Fitting a minibinder to a phage tail protein

How does a small helical protein grip a surface where greasy side chains lie among charges and exposed backbone? The strands and loops of this site, on a phage tail protein from Bacillota, pose that problem. Covering hydrophobic groups is generally favorable, but polar groups that lose their water need new partners.

Target sequence: MTIQKKMTAIALSLLVLGGTMASTFAYTYVSGTKYQTVTHKDIPAWGNTHYDTNYGSKKTMTSQIGTFKKTKGDAALGNFAELITSSKKSVTMAEGIPLNYAVLVSEHGCNKGTVYFTGVSSHGLEPSNTCDVTLKFSADDLL

Starting binder, 65 residues: LDMDEVNEILRLQEEAYAIGPRDHEHNRKVRAISRKFERARTNEDLREVIRELKELIEEYRREHQ

Co-folded model of the target and the binder:
Amino acid sequence: MTIQKKMTAIALSLLVLGGTMASTFAYTYVSGTKYQTVTHKDIPAWGNTHYDTNYGSKKTMTSQIGTFKKTKGDAALGNFAELITSSKKSVTMAEGIPLNYAVLVSEHGCNKGTVYFTGVSSHGLEPSNTCDVTLKFSADDLL
Amino acid sequence: LDMDEVNEILRLQEEAYAIGPRDHEHNRKVRAISRKFERARTNEDLREVIRELKELIEEYRREHQ
């Protein structure tokens, strides 16, 4: 199990100072030195992408290599994953993610100290929009 | 689509990654073929993906025996 970090404490220092505020930093992250875990639910059909900006990985390496590992998912035509910024801009290509095998992916312009997130897509001919994926990932090379 | 061929692709992708998990150049080639699978629309497309995965696996094993 990924350690649930209170790394929203940076954002929550605003809550300590000023009282009630909308959650501006409603995400959790872990250091890129270990896997973050995210579940993508109800991935859209037909090659479309489900995005998550709630569970991030903080890049700690300068190398432009990230790591994905699908640990659960039963989409008949497989799944594809990409690393994204908090604004949902891709920093990798969408790459095939086999079940239970870690894959290394090439990153583009990722910065040490920045938190990255994921998108997971269906195959272009996948008709289901109810498949889920549990993805372990890092913005760093974990292999 | 022929699901036997889809399942073969999924198995071959697992094998391709498993034989060289830290080989970045090999993994780049596996990923390129996986993107062809993402774009596959016909059974002929699936058979081409299978052929390319098998060739890549055989090449890697010859070089790393």
């Amino acid at each position: 199990m990924t350690i649930q970090k209170k790394m929203t404490a940076i954002a929550l220092s605003l809550l300590v100072l000023g009282g009630t505020m909308a959650s501006t930093f409603a995400y959790t992250y872990v250091s890129g030195t270990k896997y973050q875990t995210v579940t993508h639910k109800d991935i859209p059909a037909w090659g479309n992408t489900h995005y998550d900006t709630n569970y991030g990985s903080k890049k700690t390496m300068t190398s432009q290599i990230g790591t994905f590992k699908k640990t659960k998912g039963d989409a008949a035509l497989g799944n594809f994953a990409e690393l994204i910024t908090s604004s949902k801009k891709s920093v990798t290509m969408a790459e095939g993610i086999p079940l239970n095998y870690a894959v290394l992916v090439s990153e583009h312009g990722c910065n040490k100290g920045t938190v990255y997130f994921t998108g997971v897509s269906s195959h272009g001919l996948e008709p289901s929009n109810t498949c889920d994926v549990t993805l372990k990932f890092s913005a760093d090379d974990l292999l | 689509l022929d699901m036997d061929e889809v399942n073969e692709i999924l198995r071959l992708q697992e094998e391709a990654y498993a034989i060289g998990p830290r080989d970045h150049e090999h993994n780049r080639k596996v990923r390129a073929i996986s993107r062809k699978f993402e774009r596959a629309r016909t059974n002929e497309d699936l058979r081409e993906v299978i052929r390319e995965l098998k060739e890549l696996i055989e090449e890697y094993r010859r070089e790393h025996q």

All structures here are predicted, and every verdict on binding is computed from those models rather than measured. Each mutant is made from the best binder so far, called the reference, and compared with it.

How does R to T at binder position 41 compare with the reference in affinity?

Result: It is predicted to fall far short. R41 sits in a binder loop and rests against target G124 and L125. With the short, branched threonine, the binder cannot be placed reliably.

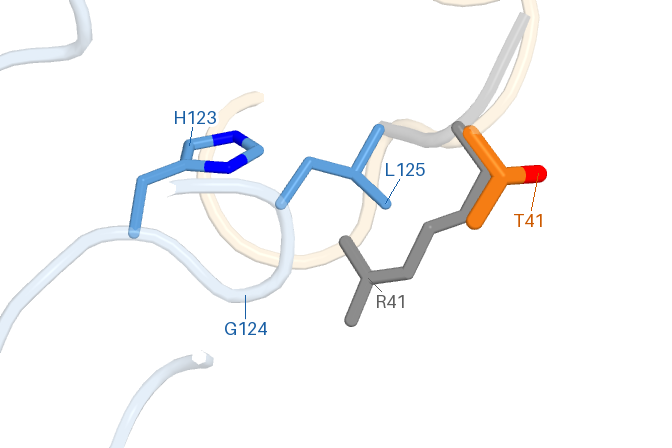
R to T at position 41, laid onto the reference pose, with the old side chain gray, the new one orange and target H123, G124 and L125 blue. Only one of the repeated predictions is pictured each time, with dashes for its possible hydrogen bonds; only those that persist from model to model count as bonds in the text.

Does binding rise after E to F at position 38?

Result: No, predicted binding stays about flat. E38, on the binder's second helix, lies against target F80. Phenylalanine keeps that contact and adds target H123, but brings no clear benefit and is not kept.

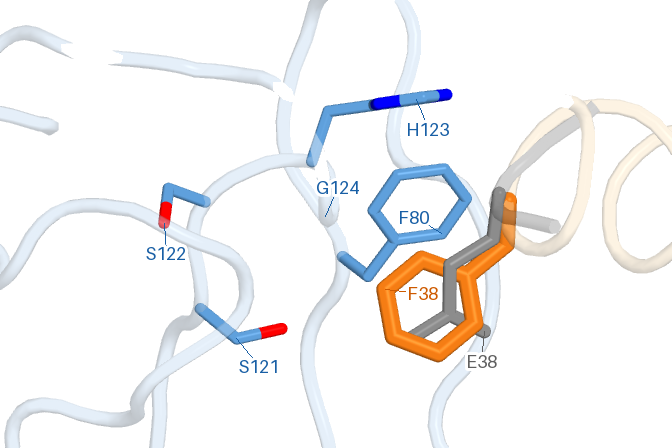
E to F at position 38, with target F80, S121 and H123.

Does F to N at position 37 strengthen, weaken or preserve binding?

Result: It weakens it greatly, by this prediction. On the second helix, F37 nestles against target L77, F80 and H123, and its backbone hydrogen bonds to H123. Asparagine leaves the binder's placement uncertain, probably because a small polar amide cannot cover this hydrophobic patch.

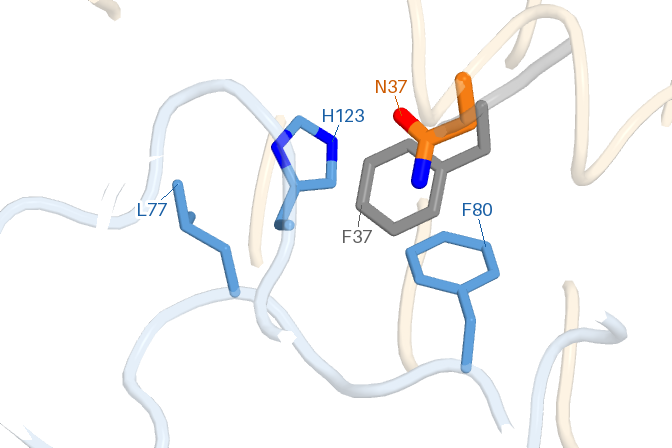
F to N at position 37, with target L77, F80 and H123.

How does R to M at position 41 affect the favorability of binding?

Result: It goes down sharply in the model. Methionine is long and flexible like arginine, yet no dependable pose emerges. A greasy chain alone seems insufficient beside target G124 and L125.

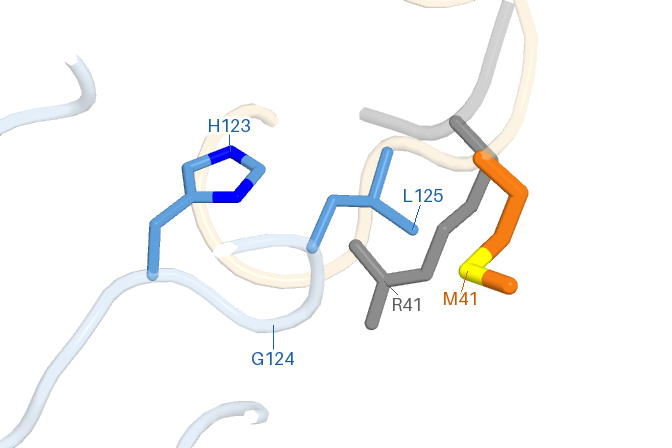
R to M at position 41, with target H123, G124 and L125.

How does R to S at position 41 measure up to the reference?

Result: Its predicted affinity is lower. Serine also yields no trustworthy pose, though it costs less than threonine or methionine, a difference the contacts do not explain. Arginine's combination of reach and charge may be what matters.

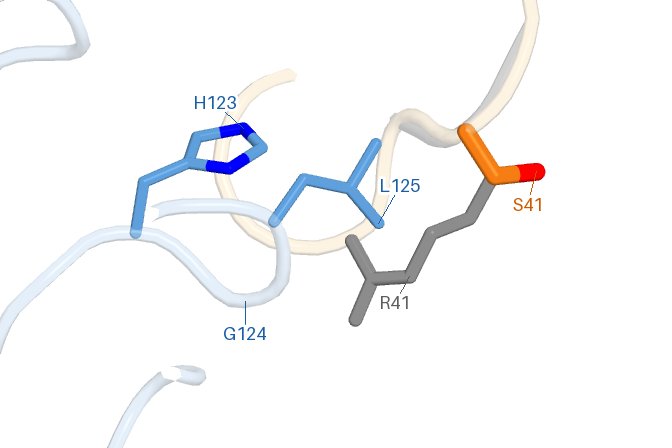
R to S at position 41, with target H123, G124 and L125.

Does binding rise after H to R at position 24?

Result: No, it is predicted to fall. H24, on the second helix, touches target I65 and L104. With arginine the binding geometry is uncertain, so a compact ring may suit these hydrophobic neighbors better than a long charged chain.

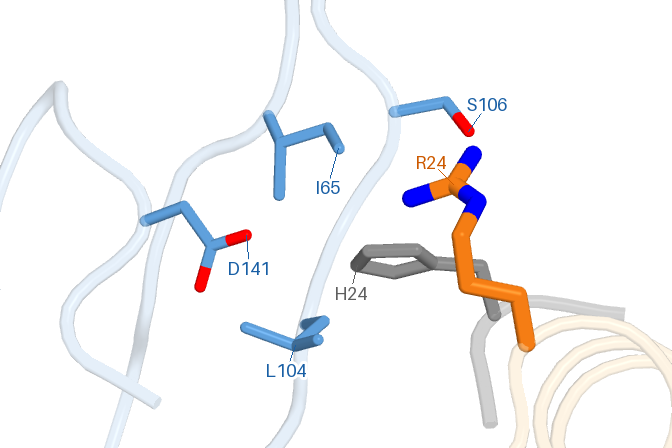
H to R at position 24, with target I65, L104 and D141.

Is binding strengthened, weakened or preserved by R to S at position 35?

Result: Weakened, by the computed estimate. R35, also on the second helix, leans on target M93 and forms a salt bridge with target E95. Serine has neither the length nor the charge for that role, which may be why no convincing pose appears.

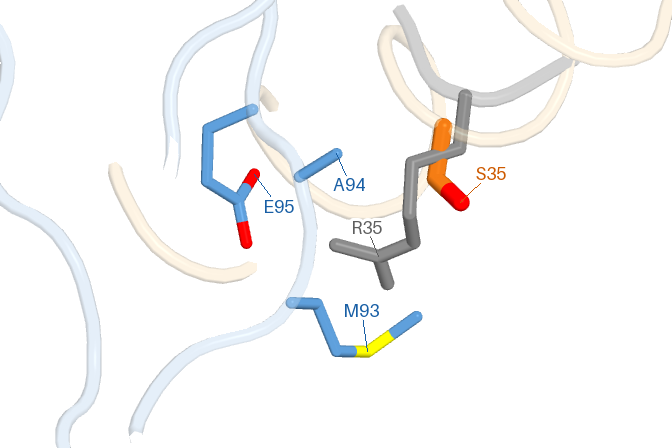
R to S at position 35, with target M93 and E95.

What does F to Y at position 37 do to the favorability of binding?

Result: It goes up in the prediction, and this mutant becomes the reference. Tyrosine keeps the contacts of phenylalanine and adds a hydrogen bond to the backbone of target L77. That bond plausibly outweighs the losses elsewhere: binder H24 leaves target I65, and binder R31 loses its salt bridge with target E95.

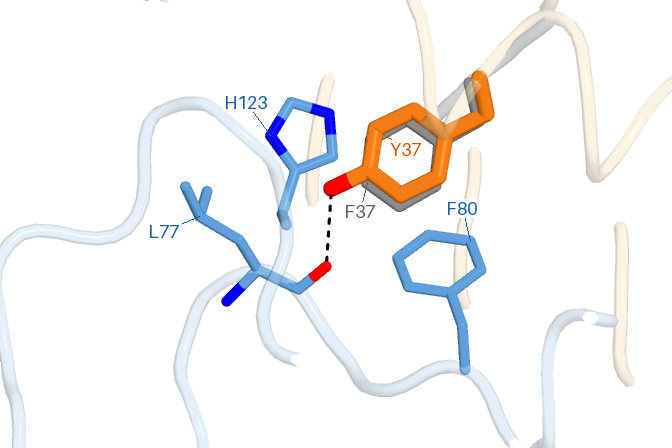
F to Y at position 37, with target L77, F80 and H123.

How does R to Y at position 35 compare with this new reference?

Result: It falls short in predicted affinity. Tyrosine still touches target M93 but gives up the packing and salt bridge with target E95. Together with the serine mutant, this suggests that positive charge matters here.

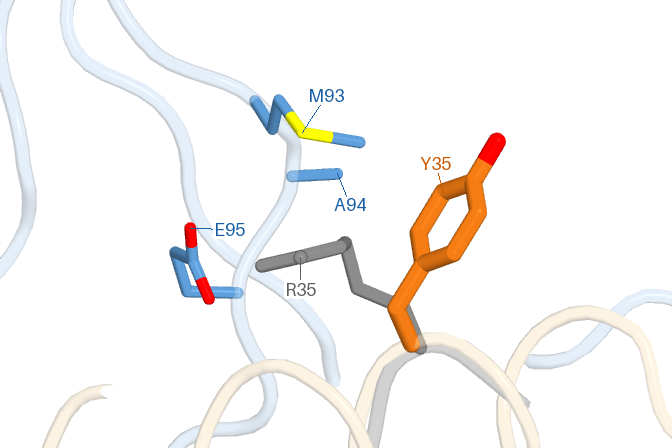
R to Y at position 35, with target M93 and E95.

Does binding rise after Y to I at position 37?

Result: No, computed binding falls steeply. Tyrosine's contacts with target L77, F80 and H123 give way to an uncertain pose. Isoleucine is hydrophobic too, so the patch appears to need a flat aromatic ring.

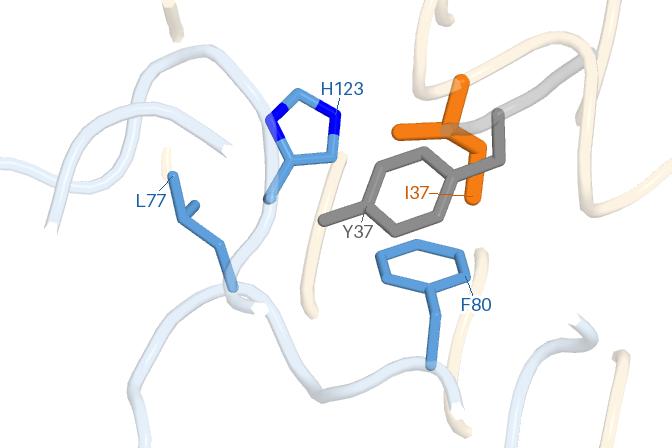
Y to I at position 37, laid onto the reference pose, with target L77, F80 and H123.

Does V to Y at position 6 strengthen, weaken or preserve binding?

Result: It weakens it severely, by this prediction. Both residues touch target L77 from the first helix, and binder L10 even gains contact with target G78. The contacts do not explain the drop, though the larger ring may be hard to accommodate.

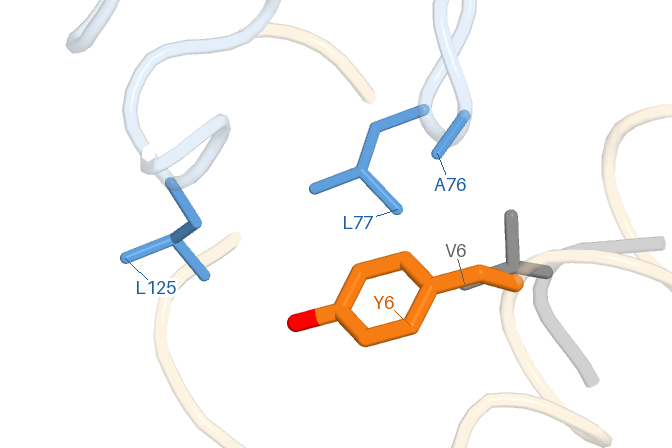
V to Y at position 6, with target A76, L77 and L125.

How is the favorability of binding affected by E to R at position 38?

Result: It is predicted to go up, and R38 joins Y37 in the reference. Arginine stays against target F80 and adds a hydrogen bond to target S121, while binder S34 loses its bond to the backbone of target G96. Since phenylalanine made little difference here, the long reach and charged tip may be responsible.

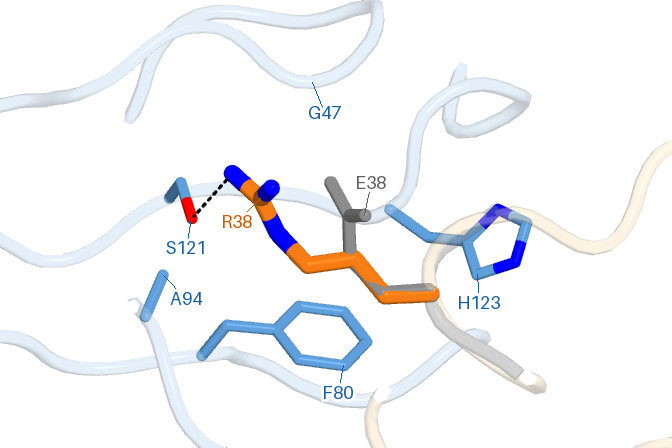
E to R at position 38, with target F80, A94 and S121.

How does S to N at position 34 compare with the reference?

Result: It is expected to bind less well. S34, on the second helix, only grazes target F80 and G96, and asparagine just brushes F80. Such faint contacts offer no clear explanation.

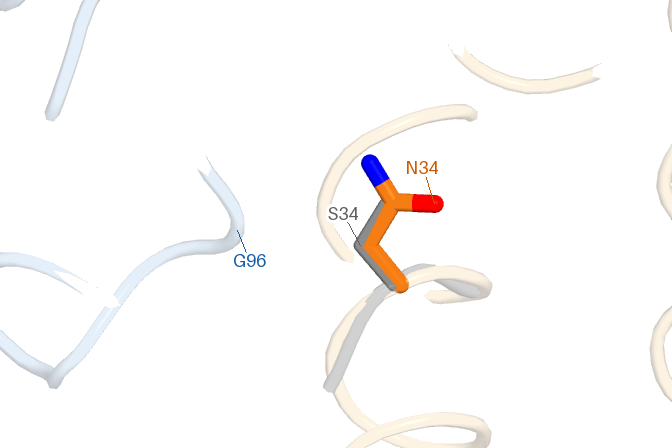
S to N at position 34, with target G96.

Does binding rise after L to F at position 10?

Result: No, it stays roughly level in the model, and leucine remains. On the first helix, phenylalanine keeps leucine's contact with target L77 and reaches target G78, but binder A18 parts from target Y101. The gain and loss may cancel.

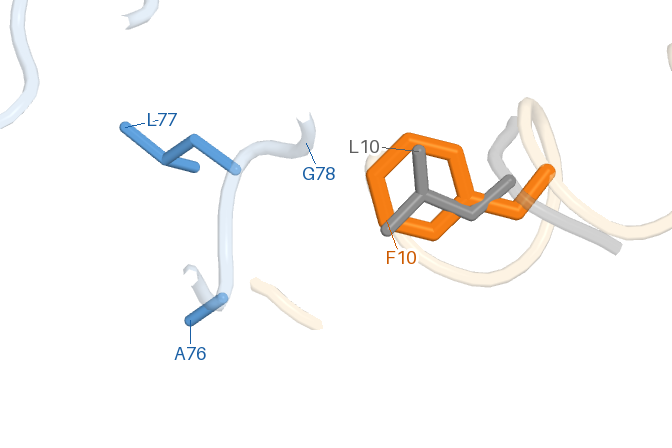
L to F at position 10, with target L77 and G78.

Is binding strengthened, weakened or preserved by Y to W at position 37?

Result: Weakened, by the computed estimate. Tryptophan covers target L77, F80 and H123, and binder S34 regains its bond to target G96. However, the hydrogen bond to the target's L77 backbone disappears, again suggesting that tyrosine's hydroxyl is useful.

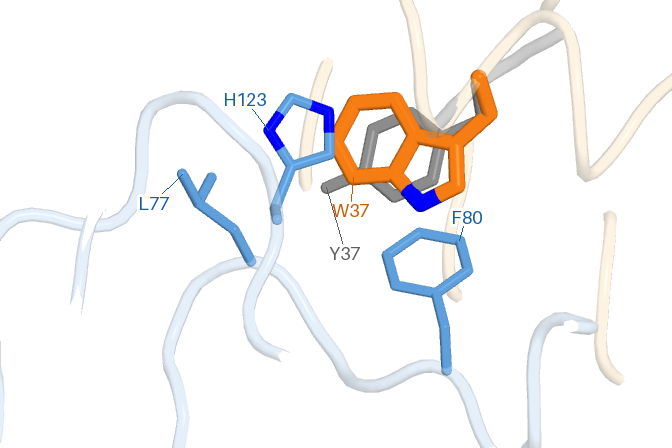
Y to W at position 37, with target L77, F80 and H123.

How does N to H at position 27 affect the favorability of binding?

Result: It goes up in the prediction, and the mutation is kept. N27, on the second helix, has no consistent contact with the target. Histidine settles against target V103 and L104 and hydrogen bonds to the L104 backbone, so its ring seems to serve both the greasy and polar parts of this strand. Binder H24 also gains a hydrogen bond to target D141, and binder R31 now touches target V103.

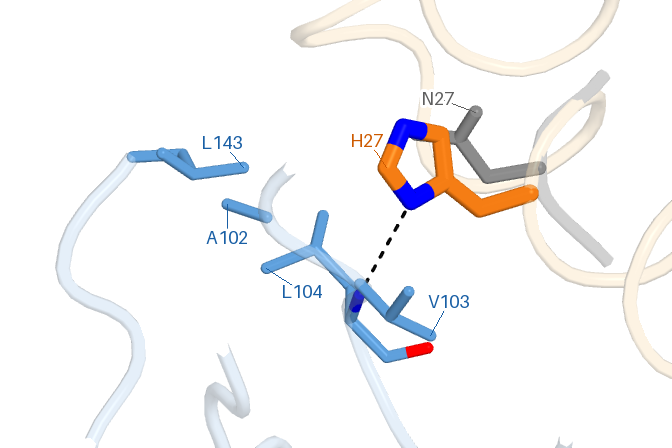
N to H at position 27, with target V103 and L104.

The best design carries H27, Y37 and R38, and is predicted to bind far better than the starting binder, with a confidently modelled interface.

Final sequence: LDMDEVNEILRLQEEAYAIGPRDHEHHRKVRAISRKYRRARTNEDLREVIRELKELIEEYRREHQ

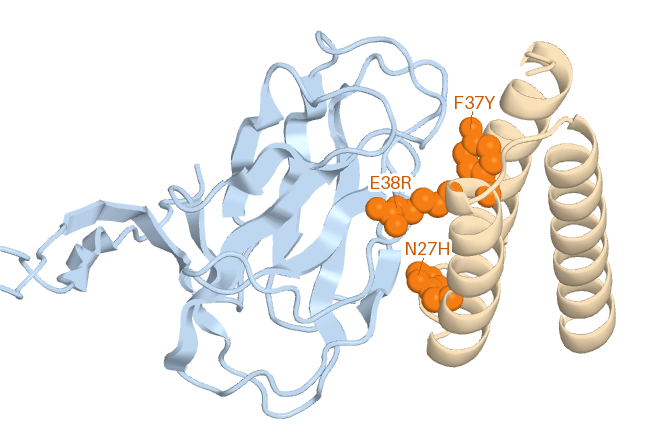
The final complex, with the target pale blue, the binder pale orange and the side chains that differ from the start as orange spheres.

So what does this target want? The predictions favor side chains that combine packing with a polar interaction, especially along the binder's second helix. Position 37 prefers an aromatic ring against target L77, F80 and H123, with tyrosine the best of those tried. Histidine suits positions 24 and 27, beside target L104. Arginine suits position 35 opposite target E95, position 41 against target L125, and position 38 against target F80, although its bond to target S121 is absent from the final model. Binder R31 also sits firmly in the interface, its salt bridge to target E95 restored, but no mutant tests it.

The predictions argue against giving up arginine at 35 or 41, removing the ring at 37, or introducing tyrosine at 6, arginine at 24 or asparagine at 34. Extra hydrophobic contact alone, as with phenylalanine at 10 or 38, brings no clear predicted gain.